# Reading a minibinder interface on ActI, one mutant at a time

Target, putative transcriptional activator ActI from Gammaproteobacteria (possibly one domain of it): MKRLPPLPALHTFLITAQCCNFTRAGEQLHITQGAVSRQIAGLEEHLGYALFHRQARGLSLTEQGQALYPRIEQVFDLIGEGSSTPASAARRCKSKPRPACCAGCCPN

Starting binder, an 86-residue helical minibinder: PTLMQALRANLSKKEVALFRAFFQDDKKMDKMIRIFGRALKKVGSKEQRKLYKEAKDSDEANMLMDGIFTQGDAKVIRAFGKLLNQ

Here is the predicted structure of the unmutated complex.
Amino acid sequence: MKRLPPLPALHTFLITAQCCNFTRAGEQLHITQGAVSRQIAGLEEHLGYALFHRQARGLSLTEQGQALYPRIEQVFDLIGEGSSTPASAARRCKSKPRPACCAGCCPN
Amino acid sequence: PTLMQALRANLSKKEVALFRAFFQDDKKMDKMIRIFGRALKKVGSKEQRKLYKEAKDSDEANMLMDGIFTQGDAKVIRAFGKLLNQ
């Protein structure tokens, strides 16, 4: 069962990409920034590639992280909808994914 | 490369296992960051030491550590592993 990444780690990845900050992600998830960092590092080890660049200037998504983000967002959108609501209308009302740590990479 | 890939490339299996044990616990992570700072003091560049000193919290220090390790700075990684094993 270790071939699939754990769902909590994927959720943490999604939130961390939105916050662009381990501490802010931890606040949102009600866990420590150390726990966020551990979950991200474990997820990256599981996948075999890095999802974030960690620099003194900040946190940003790698190319692989940018590719993964919308897929994980879609998974959690579907889980959050409970499967009965038409997704097209909900998507138009929801804020677009906001990977803040990718803002310097690809604003478009 | 991932953090763990960079560590495995430069550290012994024992040192990697110690890192993982420290990484699992918030209190040990704080100690590990202090050990990283000592490694920078021993072998780090002037810029690296300045960045560590300027880190406002453990999140910034952790990001600096991760960035230096994933860049493959073997001198810093090996010094860190040696200090961690003590």

Nothing here was measured at the bench: the structures are models, and each verdict on binding is a structure predictor's judgment of the interface.

The target's site is a patchwork. Glu44 and Glu45 are acidic, Arg38 and Arg54 are basic, Phe22 and Leu59 are greasy, and Thr32, Gln33 and Ser37 are polar. In the starting model, binder residues Arg8 (helix 1) and Arg20 (helix 2) formed salt bridges with target Glu45. Binder Phe23 (helix 2) lay against target Arg38 and Ala41, and binder Asp26 (helix 3) paired with Arg38 and hydrogen-bonded to Thr32. On binder helix 5, Met63 covered Phe22, Gly58 and Leu59, while Asp66 paired with Arg54. Each mutant below was built on the reference, meaning the best design up to that point.

## 1. Arg20, Met63 and Asp66

The substitutions were arginine 20 to aspartate, methionine 63 to asparagine and aspartate 66 to glutamate. This mutant is predicted to bind better than the start, and it became the reference. Asp20 lost the salt bridge with target Glu45, as expected when two acids face each other, so the gain probably arose elsewhere. Asn63 gave up Met63's greasy contacts but hydrogen-bonded to the backbone of Gln55. Glu66 kept the salt bridge with Arg54 and added a hydrogen bond to Ser37, perhaps because it is longer than aspartate.

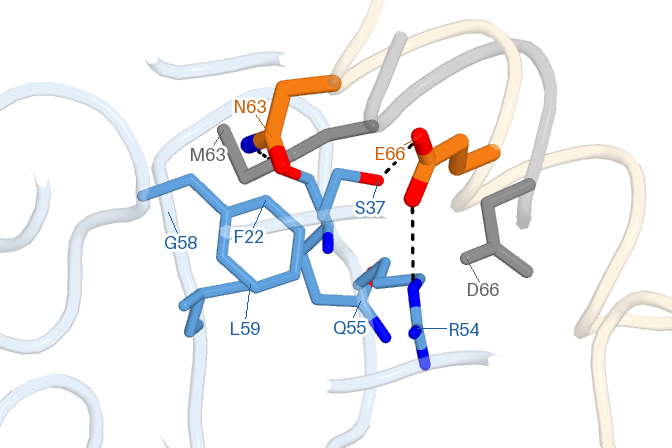
Methionine 63 to asparagine and aspartate 66 to glutamate near target Ser37, Arg54 and Gln55, with old side chains gray, new ones orange and target residues blue. Throughout, dashed lines are the polar contacts of just the one model drawn; the text goes by what most predictions agree on, which may be fewer bonds.

## 2. Arg8, Phe23 and Glu66

Here arginine 8 became phenylalanine, phenylalanine 23 became glutamine and glutamate 66 became leucine. The mutant is predicted to bind much more weakly, so the reference stayed. The model could not place it with confidence, leaving no new contacts to read. In the reference, Arg8 paired with target Glu45, Phe23 packed against Ser37, Arg38 and Ala41, and Glu66 paired with Arg54. The likely problem is that two charges and an aromatic ring vanished together.

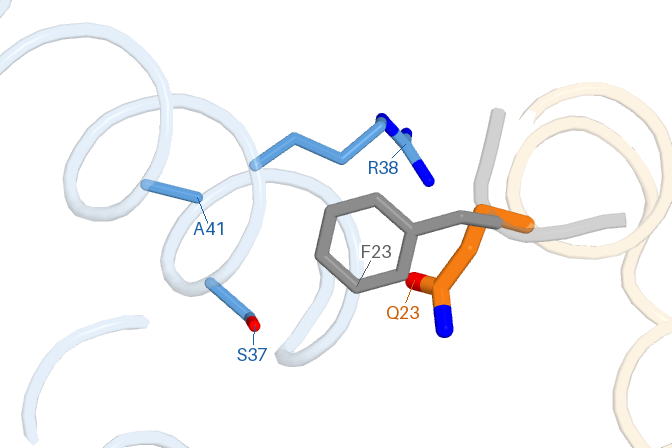
Phenylalanine 23 to glutamine, laid onto the earlier design's pose, beside target Ser37, Arg38 and Ala41.

## 3. Arg8, Asp25 and Asn63

This mutant carried arginine 8 to methionine, aspartate 25 to asparagine and asparagine 63 to aspartate. Its binding is predicted to be far worse, and the reference was kept. Again no trustworthy pose emerged. Asp25, in a loop, had only grazed target Arg38, whereas Arg8 held the salt bridge with Glu45 and Asn63 the hydrogen bond to Gln55's backbone. Uncharged methionine cannot replace that salt bridge, which may explain part of the loss.

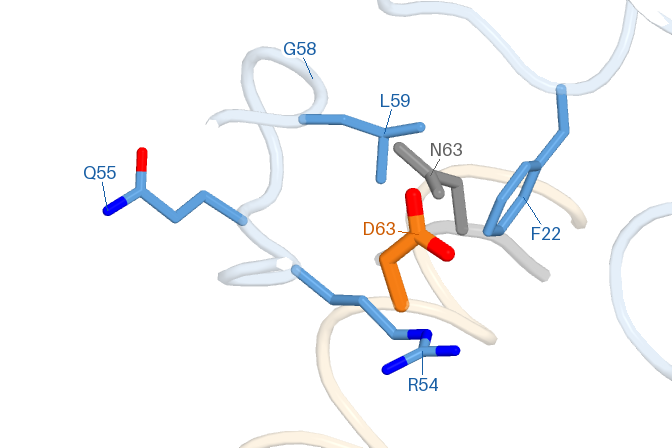
Asparagine 63 to aspartate, with target Phe22, Arg54, Gln55, Gly58 and Leu59.

## 4. Asn62, Asn63 and Glu66

Asparagine 62 was changed to glutamate, asparagine 63 to methionine and glutamate 66 to aspartate. The mutant is predicted to bind far more weakly; the reference did not change. Met63 and Asp66 are the starting residues, so only Glu62 was new. Asn62 had sat lightly against target Gln33 and Ser37, and a charge there may be unwelcome. With no confident pose, though, the loss cannot be divided among the three.

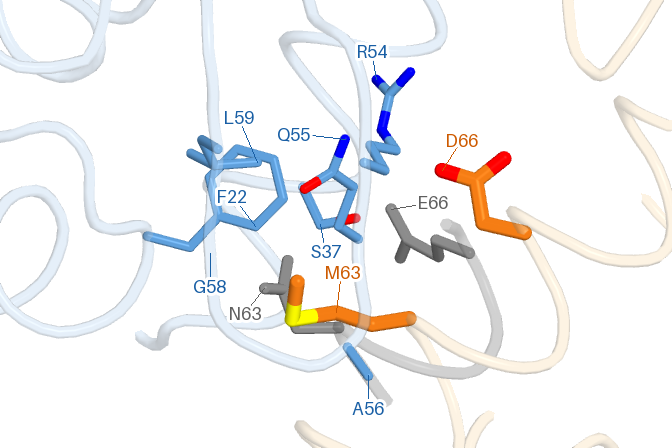
Asparagine 63 to methionine and glutamate 66 to aspartate, near target Phe22, Ser37, Arg54 and Leu59.

## 5. Gln24, Asn63 and Glu66

The substitutions were glutamine 24 to glutamate, asparagine 63 to methionine and glutamate 66 to leucine. Worse binding is predicted, though the drop was not a large one, and the reference held. Gln24 had packed against target Arg38, where an acid might seem attractive, but the pose was too uncertain to show whether Glu24 paired with it. Leu66 has no charge to offer Arg54, a plausible cost.

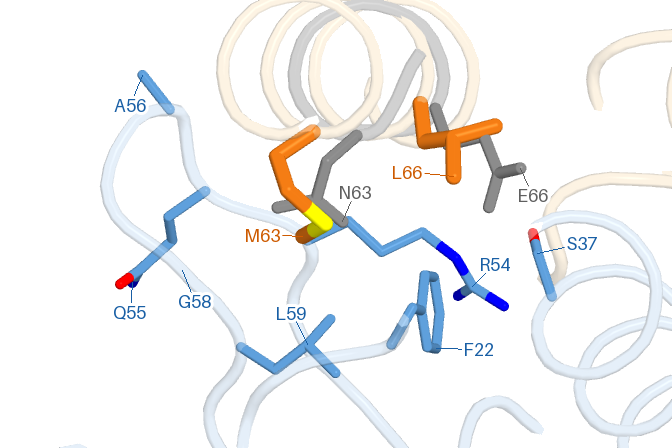
Asparagine 63 to methionine and glutamate 66 to leucine, with target Phe22, Ser37, Arg54 and Leu59.

## 6. Asp20, Gly67 and Gln71

Aspartate 20 went back to arginine, glycine 67 became alanine and glutamine 71 became glycine. This mutant is predicted to bind much more tightly, and it replaced the reference. Arg20 regained its salt bridge with target Glu45, a natural match of opposite charges. On helix 5, Ala67 packed against Arg54 and Gln55, which Gly67 had only touched, while Gly71 dropped Gln71's slight contact with the same pair. Binder Met29 also regained its packing on Gly34. The restored charge pair probably helped, but its share is not isolated.

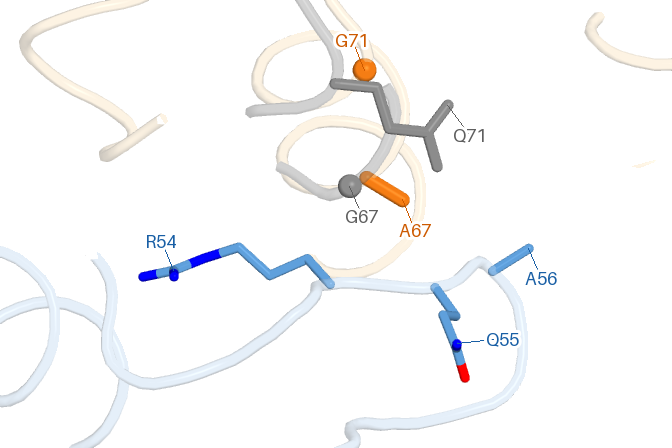
Glycine 67 to alanine and glutamine 71 to glycine beside target Arg54, Gln55 and Ala56.

## 7. Phe23, Asp25 and Glu66

Phenylalanine 23 was swapped for isoleucine, aspartate 25 for tryptophan and glutamate 66 for tyrosine. The mutant is predicted to bind far worse, leaving the reference in place. Isoleucine is greasy but lacks the ring that lay against target Ser37, Arg38 and Ala41, and tyrosine lacks the charge that Glu66 offered Arg54. Either could have hurt; no reliable pose was available to separate them.

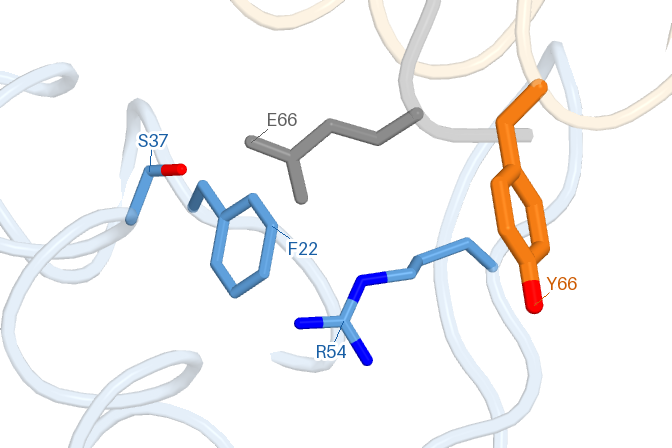
Glutamate 66 to tyrosine, laid onto the earlier design's pose, with target Phe22, Ser37 and Arg54.

## 8. Pro1, Gln24 and Asn63

This mutant had proline 1 to glutamine, glutamine 24 to lysine and asparagine 63 to tyrosine. It is predicted to bind more tightly and was carried forward as the reference. Residue 1 grazed target Ala50 before and after. Lys24 gained a hydrogen bond to Arg38 through its own backbone, so its side-chain charge was not what made that contact. The largest change was at Tyr63: Asn63 had hydrogen-bonded to Gln33, whereas Tyr63 packed on Arg54, Gln55 and Gly58 and hydrogen-bonded to the backbone of Gln55, Gly58 and Leu59. A ring that also carries a hydroxyl plausibly suits this mixed surface.

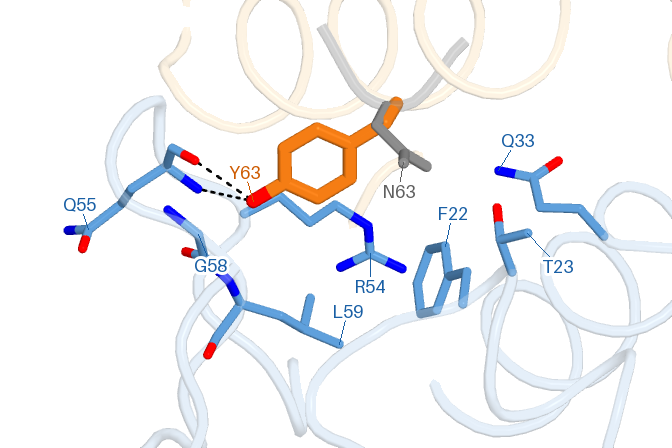
Asparagine 63 to tyrosine, among target Gln33, Arg54, Gln55, Gly58 and Leu59.

## 9. Arg8, Asp26 and Asn62

Arginine 8 was replaced by methionine, aspartate 26 by arginine and asparagine 62 by serine. Binding is predicted to be far weaker, and the reference stood. Asp26 had paired with target Arg38 and hydrogen-bonded to Thr32; an arginine there would bring like charges together. Arg8's pairing with Glu45 and Asn62's hydrogen bond to Gln33 were also put at risk, and the pose was not confident.

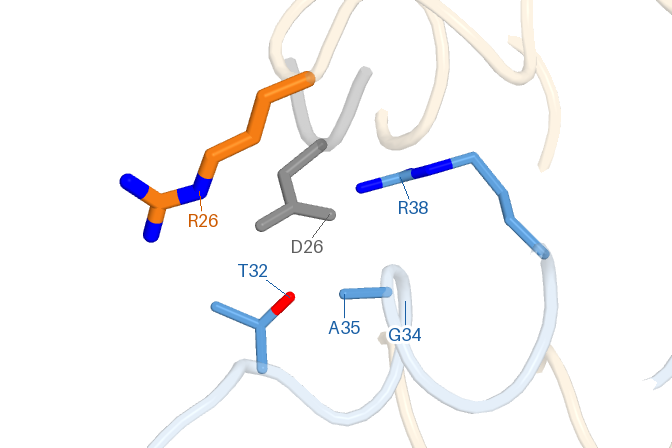
Aspartate 26 to arginine, laid onto the earlier design's pose, near target Thr32 and Arg38.

## 10. Asn62, Tyr63 and Glu66

Asparagine 62 became tyrosine, tyrosine 63 methionine and glutamate 66 tyrosine. This mutant is predicted to bind much worse than the reference, which was retained. Three neighboring helix 5 contacts were disturbed at once: Asn62 with target Gln33, Tyr63 with the Arg54 to Leu59 stretch, and Glu66 with Ser37 and Arg54. Methionine is greasy but cannot hydrogen-bond as tyrosine did, a probable part of the loss in a model without a dependable pose.

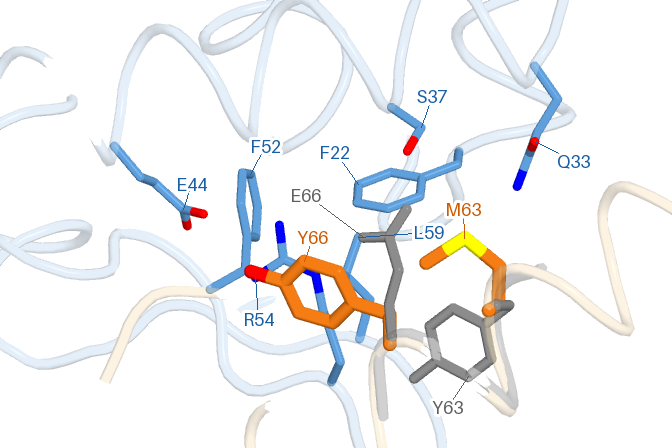
Tyrosine 63 to methionine and glutamate 66 to tyrosine, laid onto the earlier design's pose, near target Phe22, Ser37, Arg54 and Leu59.

## 11. Phe23, Glu66 and Ala67

The substitutions were phenylalanine 23 to leucine, glutamate 66 to arginine and alanine 67 to asparagine. The mutant is predicted to bind far more weakly, so it was set aside. The binder settled in a different pose. Leu23 had no steady contact, Arg66 paired with target Glu45 instead of Arg54, and Asn67 hydrogen-bonded to the backbone of Phe52 and Arg54. Reversing the charge at 66 likely helped to break the old arrangement, since arginine and Arg54 repel.

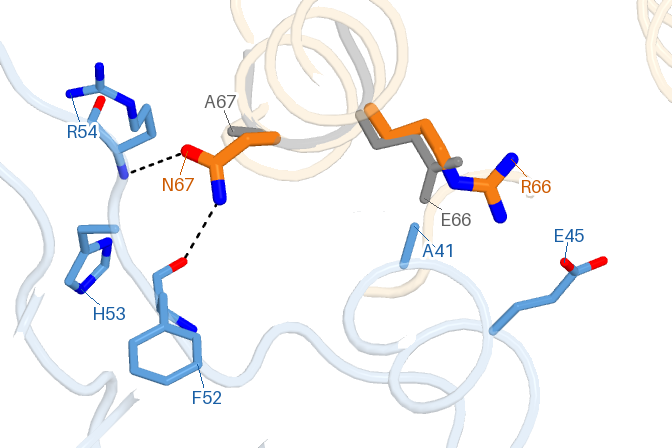
Alanine 67 to asparagine and glutamate 66 to arginine, with the old binder laid onto the new pose, near target Glu45, Phe52 and Arg54.

## 12. Asp26, Asp59 and Glu66

Aspartate 26 was changed to serine, aspartate 59 to asparagine and glutamate 66 to tyrosine. Much weaker binding is predicted, and the reference remained. All three substitutions removed a negative charge, two of them from salt bridges: Asp26 with target Arg38 and Glu66 with Arg54. That is the likeliest reason. Asp59 had packed on Gln33 and bonded to it through its backbone. The new pose was unclear.

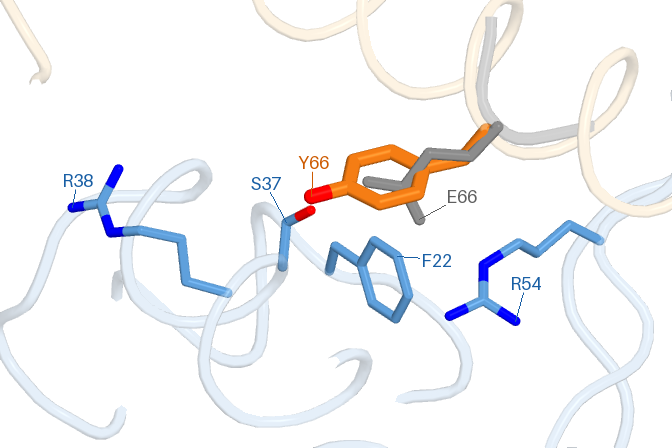
Glutamate 66 to tyrosine, laid onto the earlier design's pose, with target Ser37, Arg38 and Arg54.

## 13. Met4, Asp26 and Asp59

Methionine 4 was exchanged for phenylalanine, aspartate 26 for asparagine and aspartate 59 for glutamate. The mutant is predicted to bind far worse; the reference was unchanged. Phe4 still packed on target Glu45. Asn26 kept a hydrogen bond to Arg38 but lost the salt bridge and the contacts with Thr32, as might follow from losing its charge. Glu59 still packed on Gln33 without the backbone hydrogen bond, and the backbone bonds from Phe23 and Lys24 to Arg38 disappeared too.

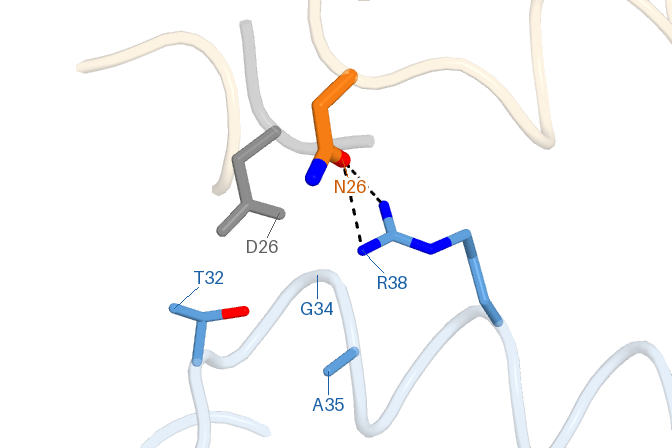
Aspartate 26 to asparagine, near target Thr32, Gly34, Ala35 and Arg38.

## 14. Met4, Tyr63 and Thr70

The mutant combined methionine 4 to asparagine, tyrosine 63 to arginine and threonine 70 to glutamate. It is predicted to bind far more weakly, and the reference was kept. Arg63 would sit where Tyr63 had packed on target Arg54, so repulsion between like charges is a reasonable suspect. Met4 had packed on Glu45, and Thr70 had only skimmed Arg54. No firm pose shows what replaced these contacts.

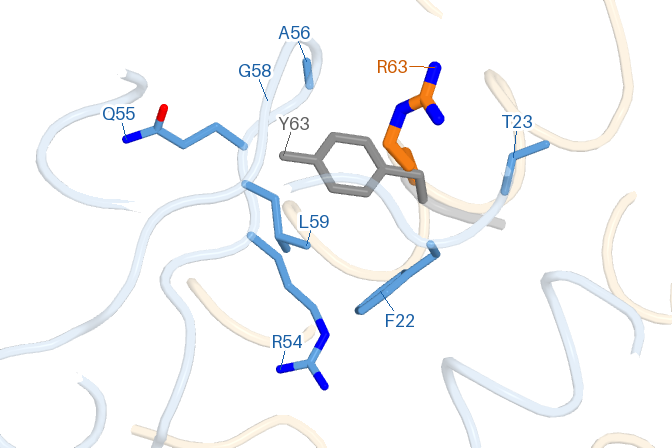
Tyrosine 63 to arginine, among target Arg54, Gln55, Gly58 and Leu59.

## 15. Asp59, Tyr63 and Glu66

Aspartate 59 became glutamine, tyrosine 63 tryptophan and glutamate 66 serine. A large loss of binding is predicted, and the reference stayed put. Tryptophan kept an aromatic ring at 63 but is bulkier and lacks tyrosine's hydroxyl. Serine is short and uncharged, so it could not maintain Glu66's salt bridge with target Arg54, a likely contributor. The uncertain pose leaves the shares open.

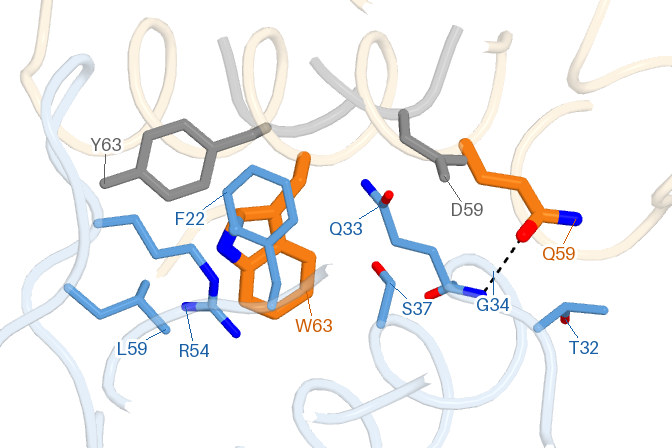
Tyrosine 63 to tryptophan and aspartate 59 to glutamine, with target Gln33, Arg54 and Leu59.

## 16. Phe23, Tyr63 and Glu66

Phenylalanine 23 was turned into tyrosine, tyrosine 63 into arginine and glutamate 66 into asparagine. This mutant is predicted to bind far worse, and the reference survived. Tyr23 differs from phenylalanine only by a hydroxyl, yet its effect cannot be separated from the others. Next to target Arg54, the mutant gained a positive charge at 63 and lost a negative one at 66, a combination that probably cost a good deal. The pose was again unreliable.

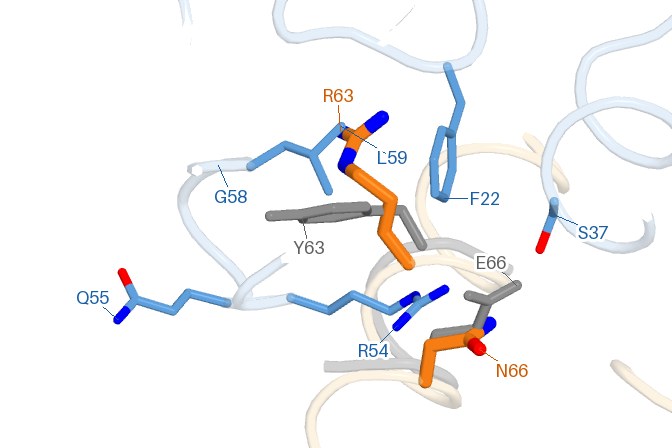
Tyrosine 63 to arginine and glutamate 66 to asparagine, near target Ser37, Arg54 and Gln55.

## 17. Met4, Asp59 and Ala67

The substitutions were methionine 4 to phenylalanine, aspartate 59 to asparagine and alanine 67 to asparagine. The mutant is predicted to bind much more weakly, so the reference was not replaced. Yet many contacts survived: Phe4 packed on target Glu45, Asn59 on Gln33 and Asn67 on Arg54, with a new hydrogen bond to Arg54's backbone. What went missing was Asp59's backbone bond to Gln33, Asn62's hydrogen bond to Gln33 and Phe23's packing on Ser37. These contacts do not fully explain so large a drop.

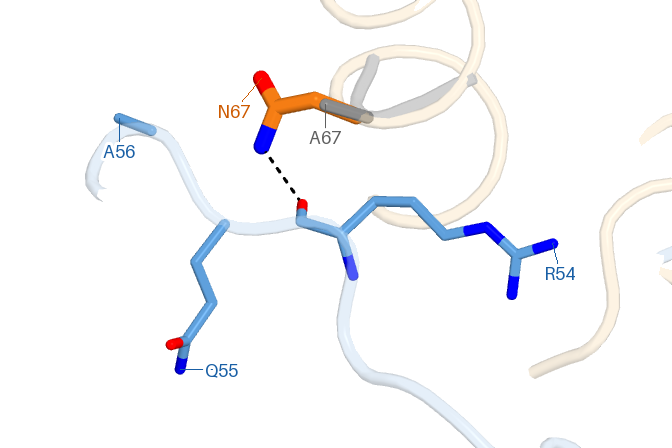
Alanine 67 to asparagine beside target Arg54, Gln55 and Ala56.

## The final design

The best design overall was the mutant from trial 8, predicted to bind far better than the start. It differs from the start by glutamine 1, lysine 24, tyrosine 63, glutamate 66, alanine 67 and glycine 71; residue 20 is arginine, as it was originally.

Final binder: QTLMQALRANLSKKEVALFRAFFKDDKKMDKMIRIFGRALKKVGSKEQRKLYKEAKDSDEANYLMEAIFTGGDAKVIRAFGKLLNQ

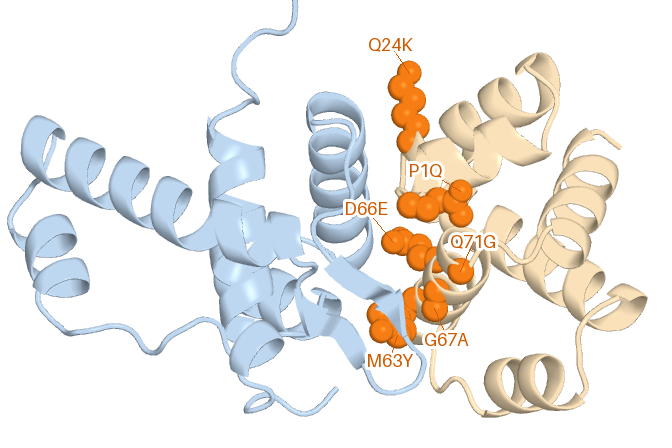
The whole final complex, target pale blue and binder pale orange, with the side chains that differ from the start as orange spheres.

## What this target wants from a binder

Substitutions always came in threes, so these lessons are patterns, not isolated effects.

The predictions favor positive charge facing target Glu45. Arginine at 8 was never replaced without a large loss, and arginine at 20 returned alongside a large gain, although aspartate 20 had been tolerated in an improved mutant. They favor negative charge facing the target's arginines: aspartate at 26 for Arg38, where arginine, serine and asparagine all accompanied large losses, and glutamate at 66 for Arg54. At 66, leucine, tyrosine, arginine, serine and asparagine all came with losses, and the shorter aspartate looked less suitable than glutamate.

At 23, phenylalanine is favored against Ser37, Arg38 and Ala41; glutamine, isoleucine, leucine and even tyrosine appeared only in much weaker mutants. At 63, tyrosine is the best choice seen, combining a ring with hydrogen bonding along Gln55 to Leu59. Arginine there is best avoided, and tryptophan was no evident substitute.

Near Gln33, the predictions favor keeping aspartate 59 and asparagine 62, since no replacement at either accompanied a gain. Small alanine is favored at 67 over asparagine, even though asparagine made extra hydrogen bonds. A new contact, then, is no guarantee of a better predicted binder: the charge pairs and the fit around them have to survive as well.